Biochemist: The target is a DUF3783 domain-containing protein from core chlorophytes.

Target sequence: MVRIDTDSSGGLGGTTENVFGPLAVLVVGFLPEEYQAFRAMMVDIEADMVKVVPCSKALLAGSLQQAMESEYPQYEQPPLGQRRALFLSGMYGSEVVELIAAYREAGLPPCAFAAAVPNNWQRNVKELSEAVWRDHAAMMAKQQQQPGGIEDSY

Starting antibody Fv, numbered sequentially along each chain: VH: QVQLVQSGAEVKKPGASVKVSCRASGYTFSIPAFSWVRQAPGQGLEWMGWINLRDDETDYSQKLQGRVTMTTDTSTNTVYMELRTLQSDDTAVYYCARDYTEYDGGIYTYDIDVWGQGTTVTVSS VL: DVVMTQSPLSLPVTLGQPASISCRSSQSLLLSNGEIMLNWFQQGPGQSPRRLIYKVSNRASGVPDRFSGSGSGTDFTLKISRVEAEDVGVYYCMQQRGRRATFGGGTKVEIK

This is the structural model for those sequences.
């Protein structure tokens, strides 16, 4: 699991070489207005070429690969209690940084960020989302108790 | 804003090749695709081909298939167009253009929006 | 294989008067997502083309509101409500149903 730490430059591997996966973002747990606002943010930074995949109940049951390779994703309101997460695929490290910065500047609600990597490509989306959220919550708890804390990654 | 800066004018003899460069700058997210368009003196615009900067996928006009090669250098955000076996009717201004890419409704769309300054290529004996 | 036909080829106009340029495609430009990728470009003497209108009717940034585009299916129109001296140049329509673009033959606008 590769969670992206939005509060520091750590946890995100800077690479100028081959990126993994298709150019896409999987959007998990966003309510309709939140999803629309996210789409608008992507337009604002001229990232319209990035495929935006809203995670349906069916996609939660499948692999990250199946979700990221979905061709005609239709928005479906997430299940109650589904935490917000963004899975980023096929982006250079600088693009990931730019997207996260734009996300914060747009005032969008807090979410966990994760990268698609070979180790998580075949894993179940629901399980990944829960794992990424647990890492996110643990990081926030450490920041409340120990400002400038150590990044947790699993 | 996005700017496309092309290499300088070229004078070539028939049978030679020319390679024109186009470097992009001023963007906030990577530019994934470019088109090349040429314009012979006193003539209209002719689309030559398209290239994807991220994976080098190309699509060439039927007229130029076999004579044109487009390549990229992602480390410098530069695309290249090489035209081989030049003839006098290849004399033209050669433009690169950003091919704005959008994914929506299950398809990719492409939209030429920003143009380079042009590169004059003269083919004469 | 989409052929774009423009008319007229030459359009002498009087300053302050309206002008209209027609563009016709050999097949429908409607895409499966409902978009129509039909653009208009302006090229002043010795200059690179500049995008005026995209997706049939949207003005590009910095384009005066005297320029408007309309049309559907195969028939498209660029209108200039009041021609100004700076509008002299050649206007091109372009289709881009995919990666492959084709241009109309151009319409030269000049002040008479």
């Amino acid at each position: 699991m590769v969670r992206i730490d939005t509060d520091s430059s750590g946890g995100l591997g800077g690479t100028t070489e081959n990126v993994f996966g298709p150019l896409a973002v999987l959007v998990v747990g966003f309510l309709p207005e939140e999803y629309q606002a996210f789409r608008a943010m992507m337009v604002d930074i001229e990232a319209d070429m990035v495929k935006v995949v809203p995670c349906s109940k069916a996609l939660l049951a499948g692999s990250l690969q199946q979700a990221m390779e979905s061709e005609y994703p239709q928005y479906e309101q997430p299940p109650l209690g589904q935490r917000r997460a963004l899975f980023l695929s096929g982006m250079y490290g600088s693009e990931v940084v730019e997207l996260i910065a734009a996300y914060r500047e747009a005032g969008l609600p807090p979410c966990a960020f994760a990268a698609a990597v070979p180790n998580n490509w075949q894993r179940n989306v629901k399980e990944l989302s829960e794992a990424v959220w647990r890492d996110h919550a643990a990081m926030m708890a450490k920041q409340q108790q120990q400002p400038g804390g150590i990044e947790d990654s699993y | 804003q996005v700017q496309l800066v092309q290499s300088g004018a070229e004078v070539k003899k028939p049978g030679a090749s020319v390679k024109v460069s186009c470097r992009a700058s001023g963007y906030t997210f990577s530019i994934p695709a470019f088109s090349w368009v040429r314009q012979a003196p006193g003539q209209g615009l002719e689309w030559m081909g398209w290239i994807n900067l991220r994976d080098d996928e190309t699509d060439y006009s039927q007229k130029l298939q076999g004579r044109v090669t487009m390549t990229t250098d992602t480390s410098t955000n530069t695309v290249y167009m090489e035209l081989r076996t030049l003839q006098s009717d290849d004399t033209a201004v050669y433009y690169c253009a950003r091919d704005y890419t959008e994914y929506d409704g299950g398809i990719y769309t492409y939209d030429i929006d920003v143009w380079g300054q042009g590169t004059t290529v003269t083919v004469s004996s | 294989d989409v052929v774009m036909t423009q008319s007229p080829l030459s359009l002498p106009v009087t300053l302050g008067q309206p002008a209209s340029i027609s563009c016709r495609s050999s097949q429908s430009l409607l895409l499966s997502n409902g978009e129509i990728m039909l653009n208009w470009f302006q090229q002043g003497p010795g200059q690179s083309p500049r995008r005026l209108i995209y997706k049939v009717s949207n003005r590009a940034s910095g384009v005066p509101d005297r320029f408007s585009g309309s049309g559907s299916g195969t028939d498209f129109t660029l209108k200039i409500s009041r021609v100004e001296a700076e509008d002299v140049g050649v206007y091109y329509c372009m289709q881009q149903r995919g990666r492959r673009a084709t241009f109309g033959g151009g319409t030269k606008v000049e002040i008479k």

Structural biologist: Every structure and binding effect we discuss is predicted by computation, not measured.

Biochemist: What do VH N52S and Y100R do?

Structural biologist: The modelled interaction gets much weaker, with no reliable pose. VH Y100, in CDR-H3, lay against target E46 and hydrogen-bonded to D48, while VH N52 had no steady contact. Either mutation could be responsible.

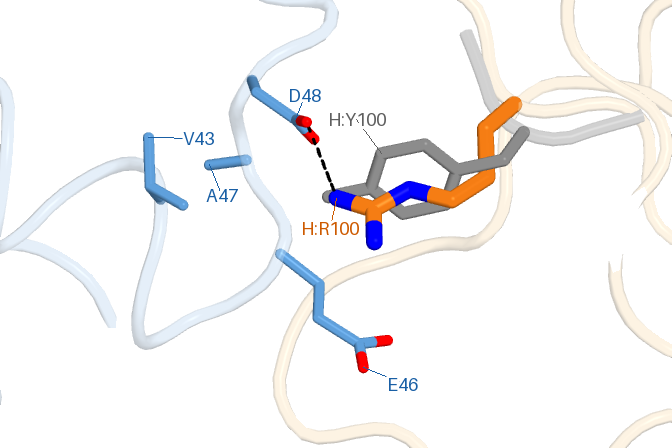
VH Y100R near target E46 and D48, with old side chain gray, new orange and target blue. The close-ups each come from a single predicted structure, whose polar contacts are dashed; some don't hold up in repeat predictions, and the text doesn't count them.

Biochemist: And VH F29W with E102Y?

Structural biologist: Predicted binding hardly changes. In CDR-H1, tryptophan keeps most of phenylalanine's contacts, including target I45, A47 and M49, but trades V50 for E98. VH Y102 removes a negative charge beside target D48, yet VH T101 loses its hold on M49. Gains and losses may cancel.

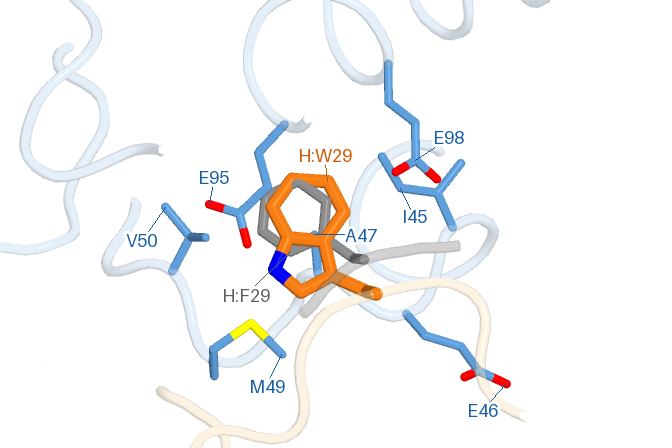
VH F29W among target I45, A47, M49 and V50.

Biochemist: What about VH F29Y and P32G?

Structural biologist: They greatly weaken the modelled interaction, leaving placement uncertain. Both original residues touched target M49. Tyrosine may bring a hydroxyl into a largely nonpolar patch, and glycine may loosen the loop.

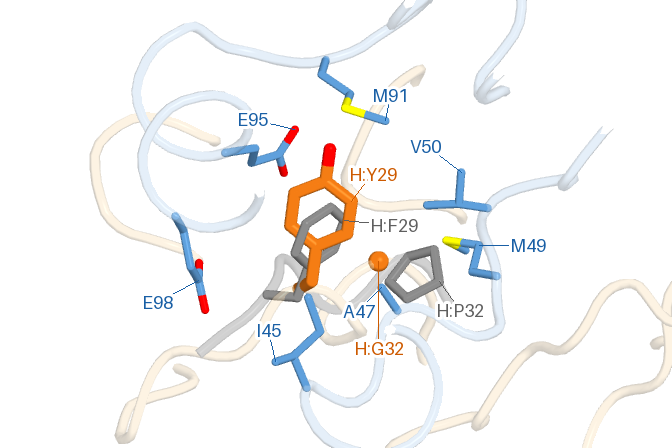
VH F29Y and P32G near target I45, M49 and V50.

Biochemist: How do VH S30T, E102Q and Y103R fare?

Structural biologist: Predicted binding is far weaker, without a dependable pose. VH S30 hydrogen-bonded to target E95, and VH E102 sat beside D48. VH Y103 rested on target K51, where arginine might be repelled, though the three effects are inseparable.

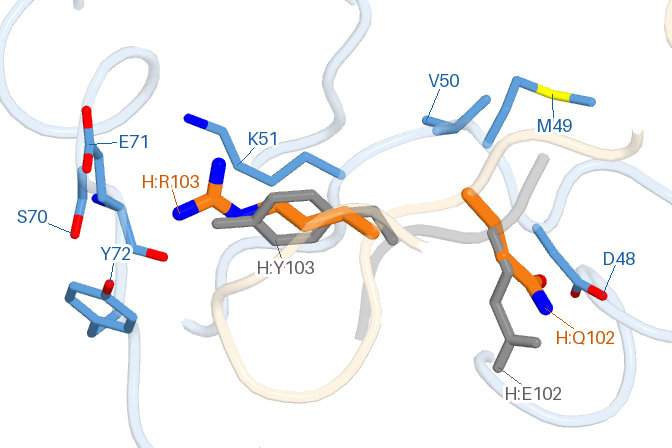
VH Y103R and E102Q overlaid on the parent pose, near target D48 and K51.

Biochemist: Suppose we take VH G106V and Y108I?

Structural biologist: The modelled interaction weakens sharply, and no pose is convincing. VH G106 only grazed target E71 and Y72, and VH Y108 grazed L23 and M49. Such light contacts explain little; the shape of CDR-H3 may matter.

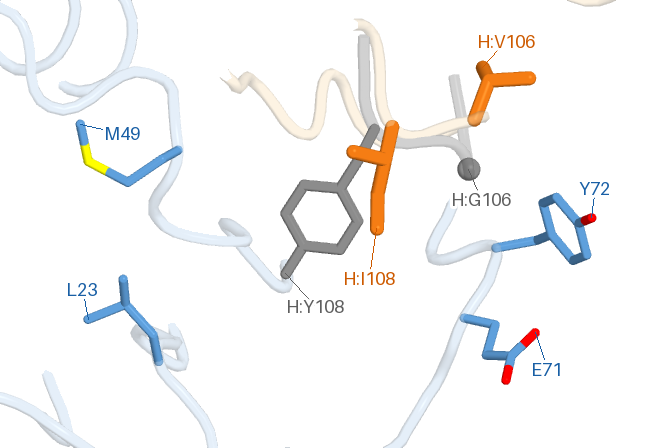
VH G106V and Y108I overlaid on the parent pose, near target L23, M49, E71 and Y72.

Biochemist: What happens with VH Y100W and G105A?

Structural biologist: Modelled strength holds about level. Tryptophan reaches target M49 but gives up the hydrogen bond to D48, and the salt bridge from VH R98 to E46 disappears. Alanine, like glycine, just brushes target Y72. The starting design remains the parent sequence.

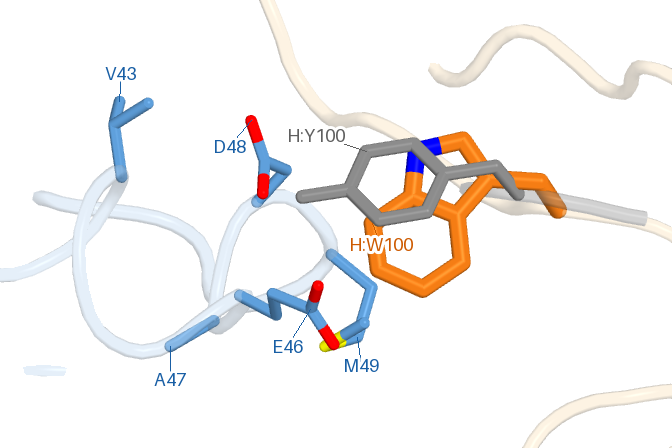
VH Y100W beside target E46, D48 and M49.

Biochemist: And VH Y100Q with G106D?

Structural biologist: This round gives a much weaker modelled interaction and no trustworthy pose. Glutamine removes the ring that covered target E46 and D48, while aspartate puts negative charge near E71. Either could hurt.

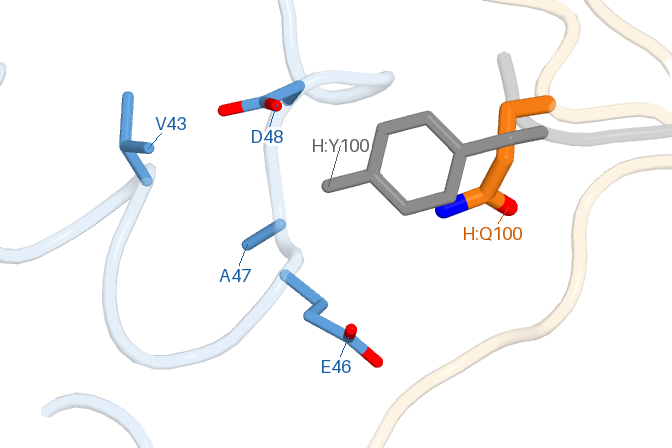
VH Y100Q overlaid on the parent pose, near target E46 and D48.

Biochemist: What comes of VH R98M and G106R?

Structural biologist: Predicted binding falls steeply, with placement unresolved. Methionine cannot replace arginine's salt bridge to target E46. Also, nonpolar, acidic and basic replacements for VH G106 have all accompanied large losses, suggesting a need for glycine, although none appears alone.

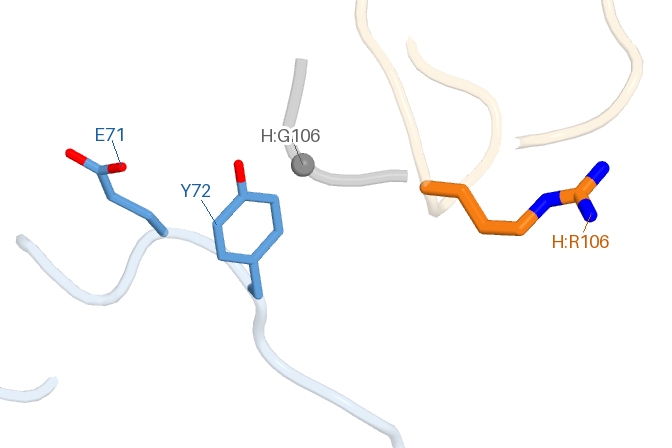
VH G106R overlaid on the parent pose, near target E71 and Y72.

Biochemist: How about VH P32F with R98K?

Structural biologist: The modelled interaction gets stronger, and this becomes the parent sequence. Proline touched only target M49; phenylalanine spans L23 too, and VH F29 gains M91 and E98. VH K98 loses the bridge to target E46, so broader nonpolar packing is the likelier, though unisolated, cause.

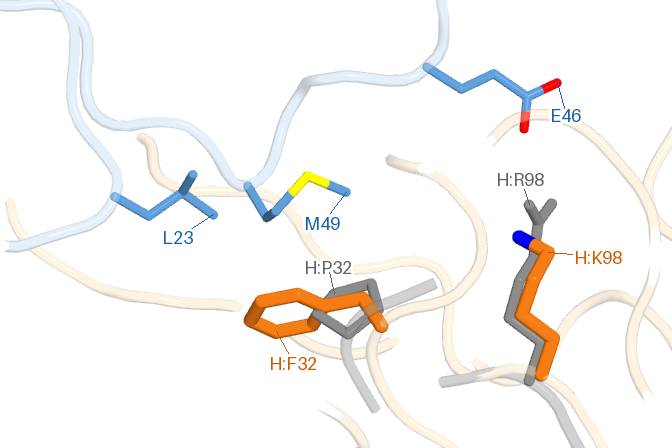
VH P32F and R98K with target L23, E46 and M49.

Biochemist: What do VH Y27R and Y100R bring?

Structural biologist: Little changes in predicted strength, so the parent sequence stays. Position 27 exchanges packing on target E98 for I45 and a hydrogen bond to D44's backbone. VH R100 forms a salt bridge with target D48 and hydrogen-bonds to V43's backbone, and VH K98 now pairs with E46. VH T28 leaves target E95, but the contacts don't clearly explain the tie.

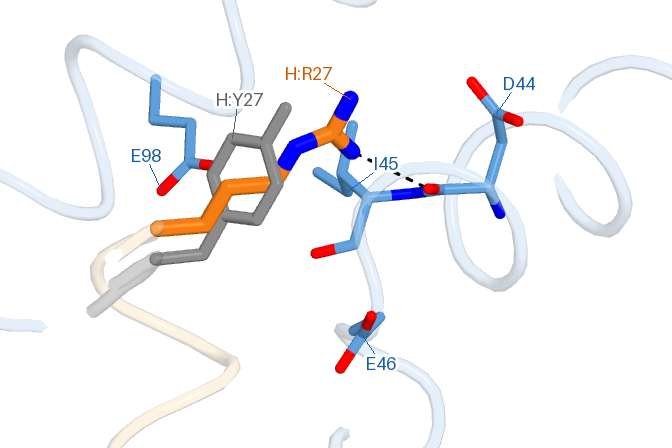
VH Y27R near target D44, I45 and E98.

Biochemist: And VH F29H with T101D?

Structural biologist: A far weaker modelled interaction results, with no settled pose. Histidine is more polar than the phenylalanine nestled among target I45, M49 and V50. VH T101 packed on M49 and bonded to its backbone; aspartate there might be repelled by neighbouring D48.

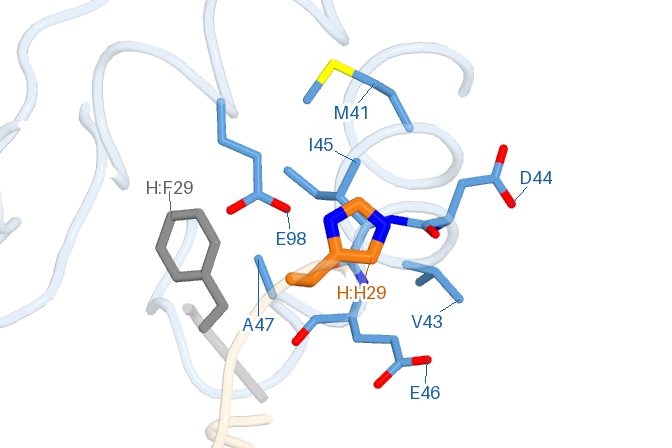
VH F29H overlaid on the parent pose, near target I45 and A47.

Biochemist: What if VH Y27R and Y100R come with K98R?

Structural biologist: Together they strengthen the modelled interaction, and all three enter the parent sequence. VH R27 trades target E98 for I45, VH R98 restores the bridge to E46, and VH R100 pairs with both E46 and D48. Only K98R separates this from the earlier tie, so arginine beats lysine here, perhaps because its broad charged tip engages carboxylates better. Y100R's presence also suggests that round one suffered from N52S or the different background.

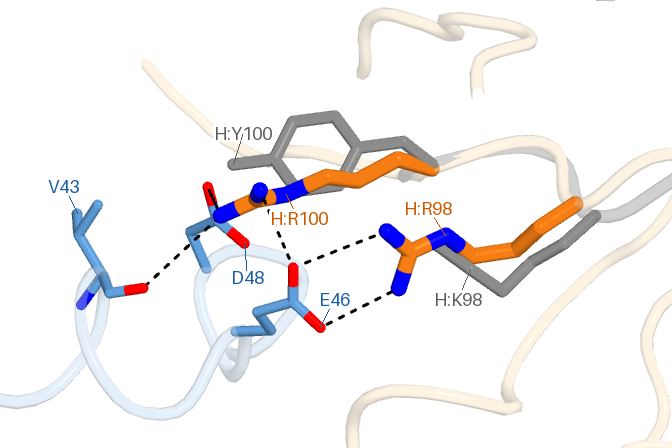
VH Y100R and K98R with target V43, E46 and D48.

Biochemist: What about VH F29A and R100E?

Structural biologist: Predicted binding becomes much weaker, and the pose is doubtful. Alanine removes the ring from the target's nonpolar patch, while glutamate faces target E46 and D48 with like charge where arginine made salt bridges.

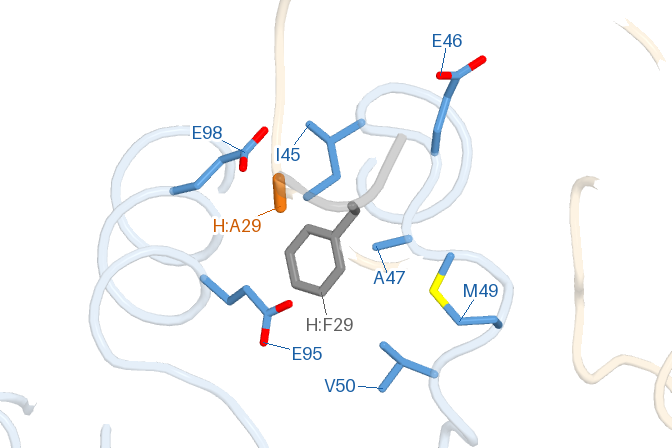
VH F29A overlaid on the parent pose, near target I45, M49 and V50.

Biochemist: And VH R54I with R98E?

Structural biologist: The modelled interaction is greatly weakened, with no credible placement. VH R54, in CDR-H2, paired with target E95, bonded to G90's backbone and touched L23 and Y92. Isoleucine cannot make those polar links, and VH E98 would probably repel target E46.

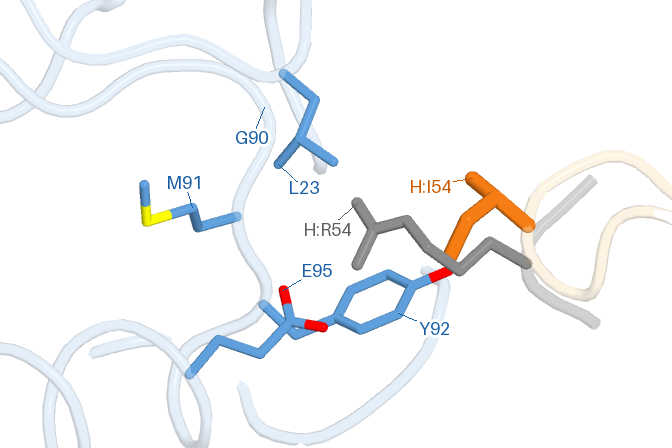
VH R54I overlaid on the parent pose, near target G90, Y92 and E95.

Biochemist: Where do VH T28R and S30W lead?

Structural biologist: To a weaker modelled interaction. Arginine loses threonine's hydrogen bonds to target E98 and finds no steady partner. Tryptophan replaces serine's bond to target E46 with broad packing across the nonpolar patch, but VH F29 loses I45 and A47, and VH R27 loses I45. The new ring may displace better-fitting residues.

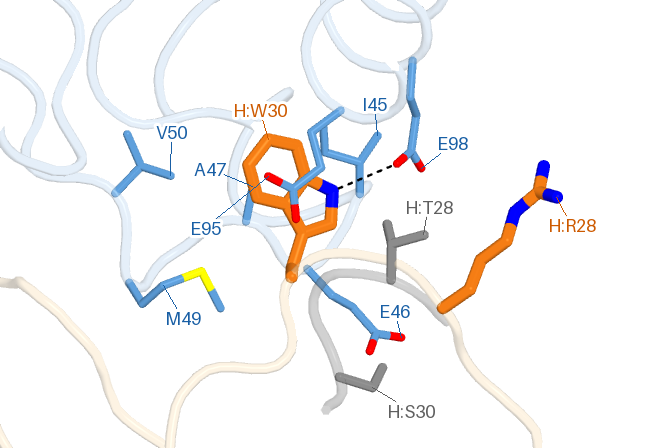
VH S30W and T28R, old binder overlaid on the new pose, near target I45, M49 and E98.

Biochemist: What is the effect of VH L53T and E102Q?

Structural biologist: Modelled binding grows stronger, making this the parent sequence. Glutamine turns a like-charge encounter with target D48 into a hydrogen bond, although VH T28 loses its bonds to E98. Neither residue at VH 53 has a steady contact. Charge relief is plausible but not isolated, and E102Q was also in round four's large loss.

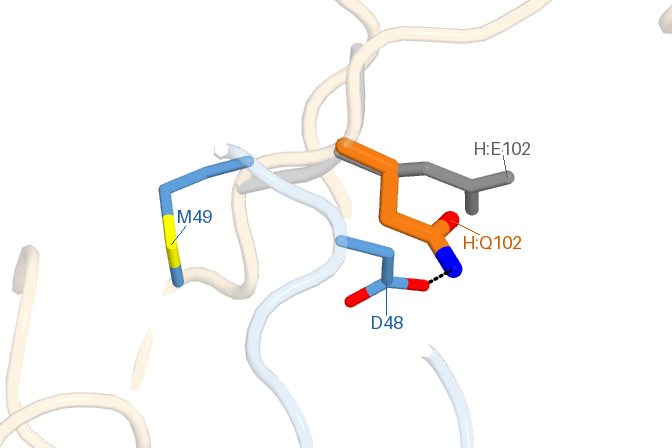
VH E102Q beside target D48 and M49.

Biochemist: Which design is best overall?

Structural biologist: That one, carrying VH Y27R, P32F, L53T, Y100R and E102Q, with VL unchanged. Its modelled interaction is much stronger than the starting design's, and its pose is predicted confidently.

Final sequence: VH: QVQLVQSGAEVKKPGASVKVSCRASGRTFSIFAFSWVRQAPGQGLEWMGWINTRDDETDYSQKLQGRVTMTTDTSTNTVYMELRTLQSDDTAVYYCARDRTQYDGGIYTYDIDVWGQGTTVTVSS VL: DVVMTQSPLSLPVTLGQPASISCRSSQSLLLSNGEIMLNWFQQGPGQSPRRLIYKVSNRASGVPDRFSGSGSGTDFTLKISRVEAEDVGVYYCMQQRGRRATFGGGTKVEIK

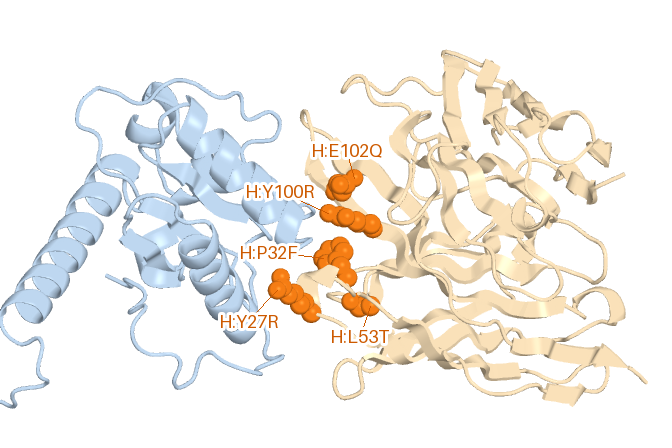
The final complex, target pale blue and binder pale orange, with side chains that differ from the start as orange spheres.

Biochemist: So what does this target want?

Structural biologist: The predictions favor nonpolar rings and positive charge around the target's E46 to V50 loop. VH F29 covers I45, A47, M49 and V50, while VH F32 covers L23 and M49. Arginines at VH 98 and 100 meet E46 and D48, with neutral Q102 alongside. VH R54 pairs with E95, R27 with E98 and D104 with R39. VH T101 and Y103 hold the target loop backbone to backbone.

They disfavor acids near target E46 and D48, small or more polar residues at VH 29, bulk at VH 28 and 30, and replacing VH G106. Those cautions are inferences, since each mutation came with others.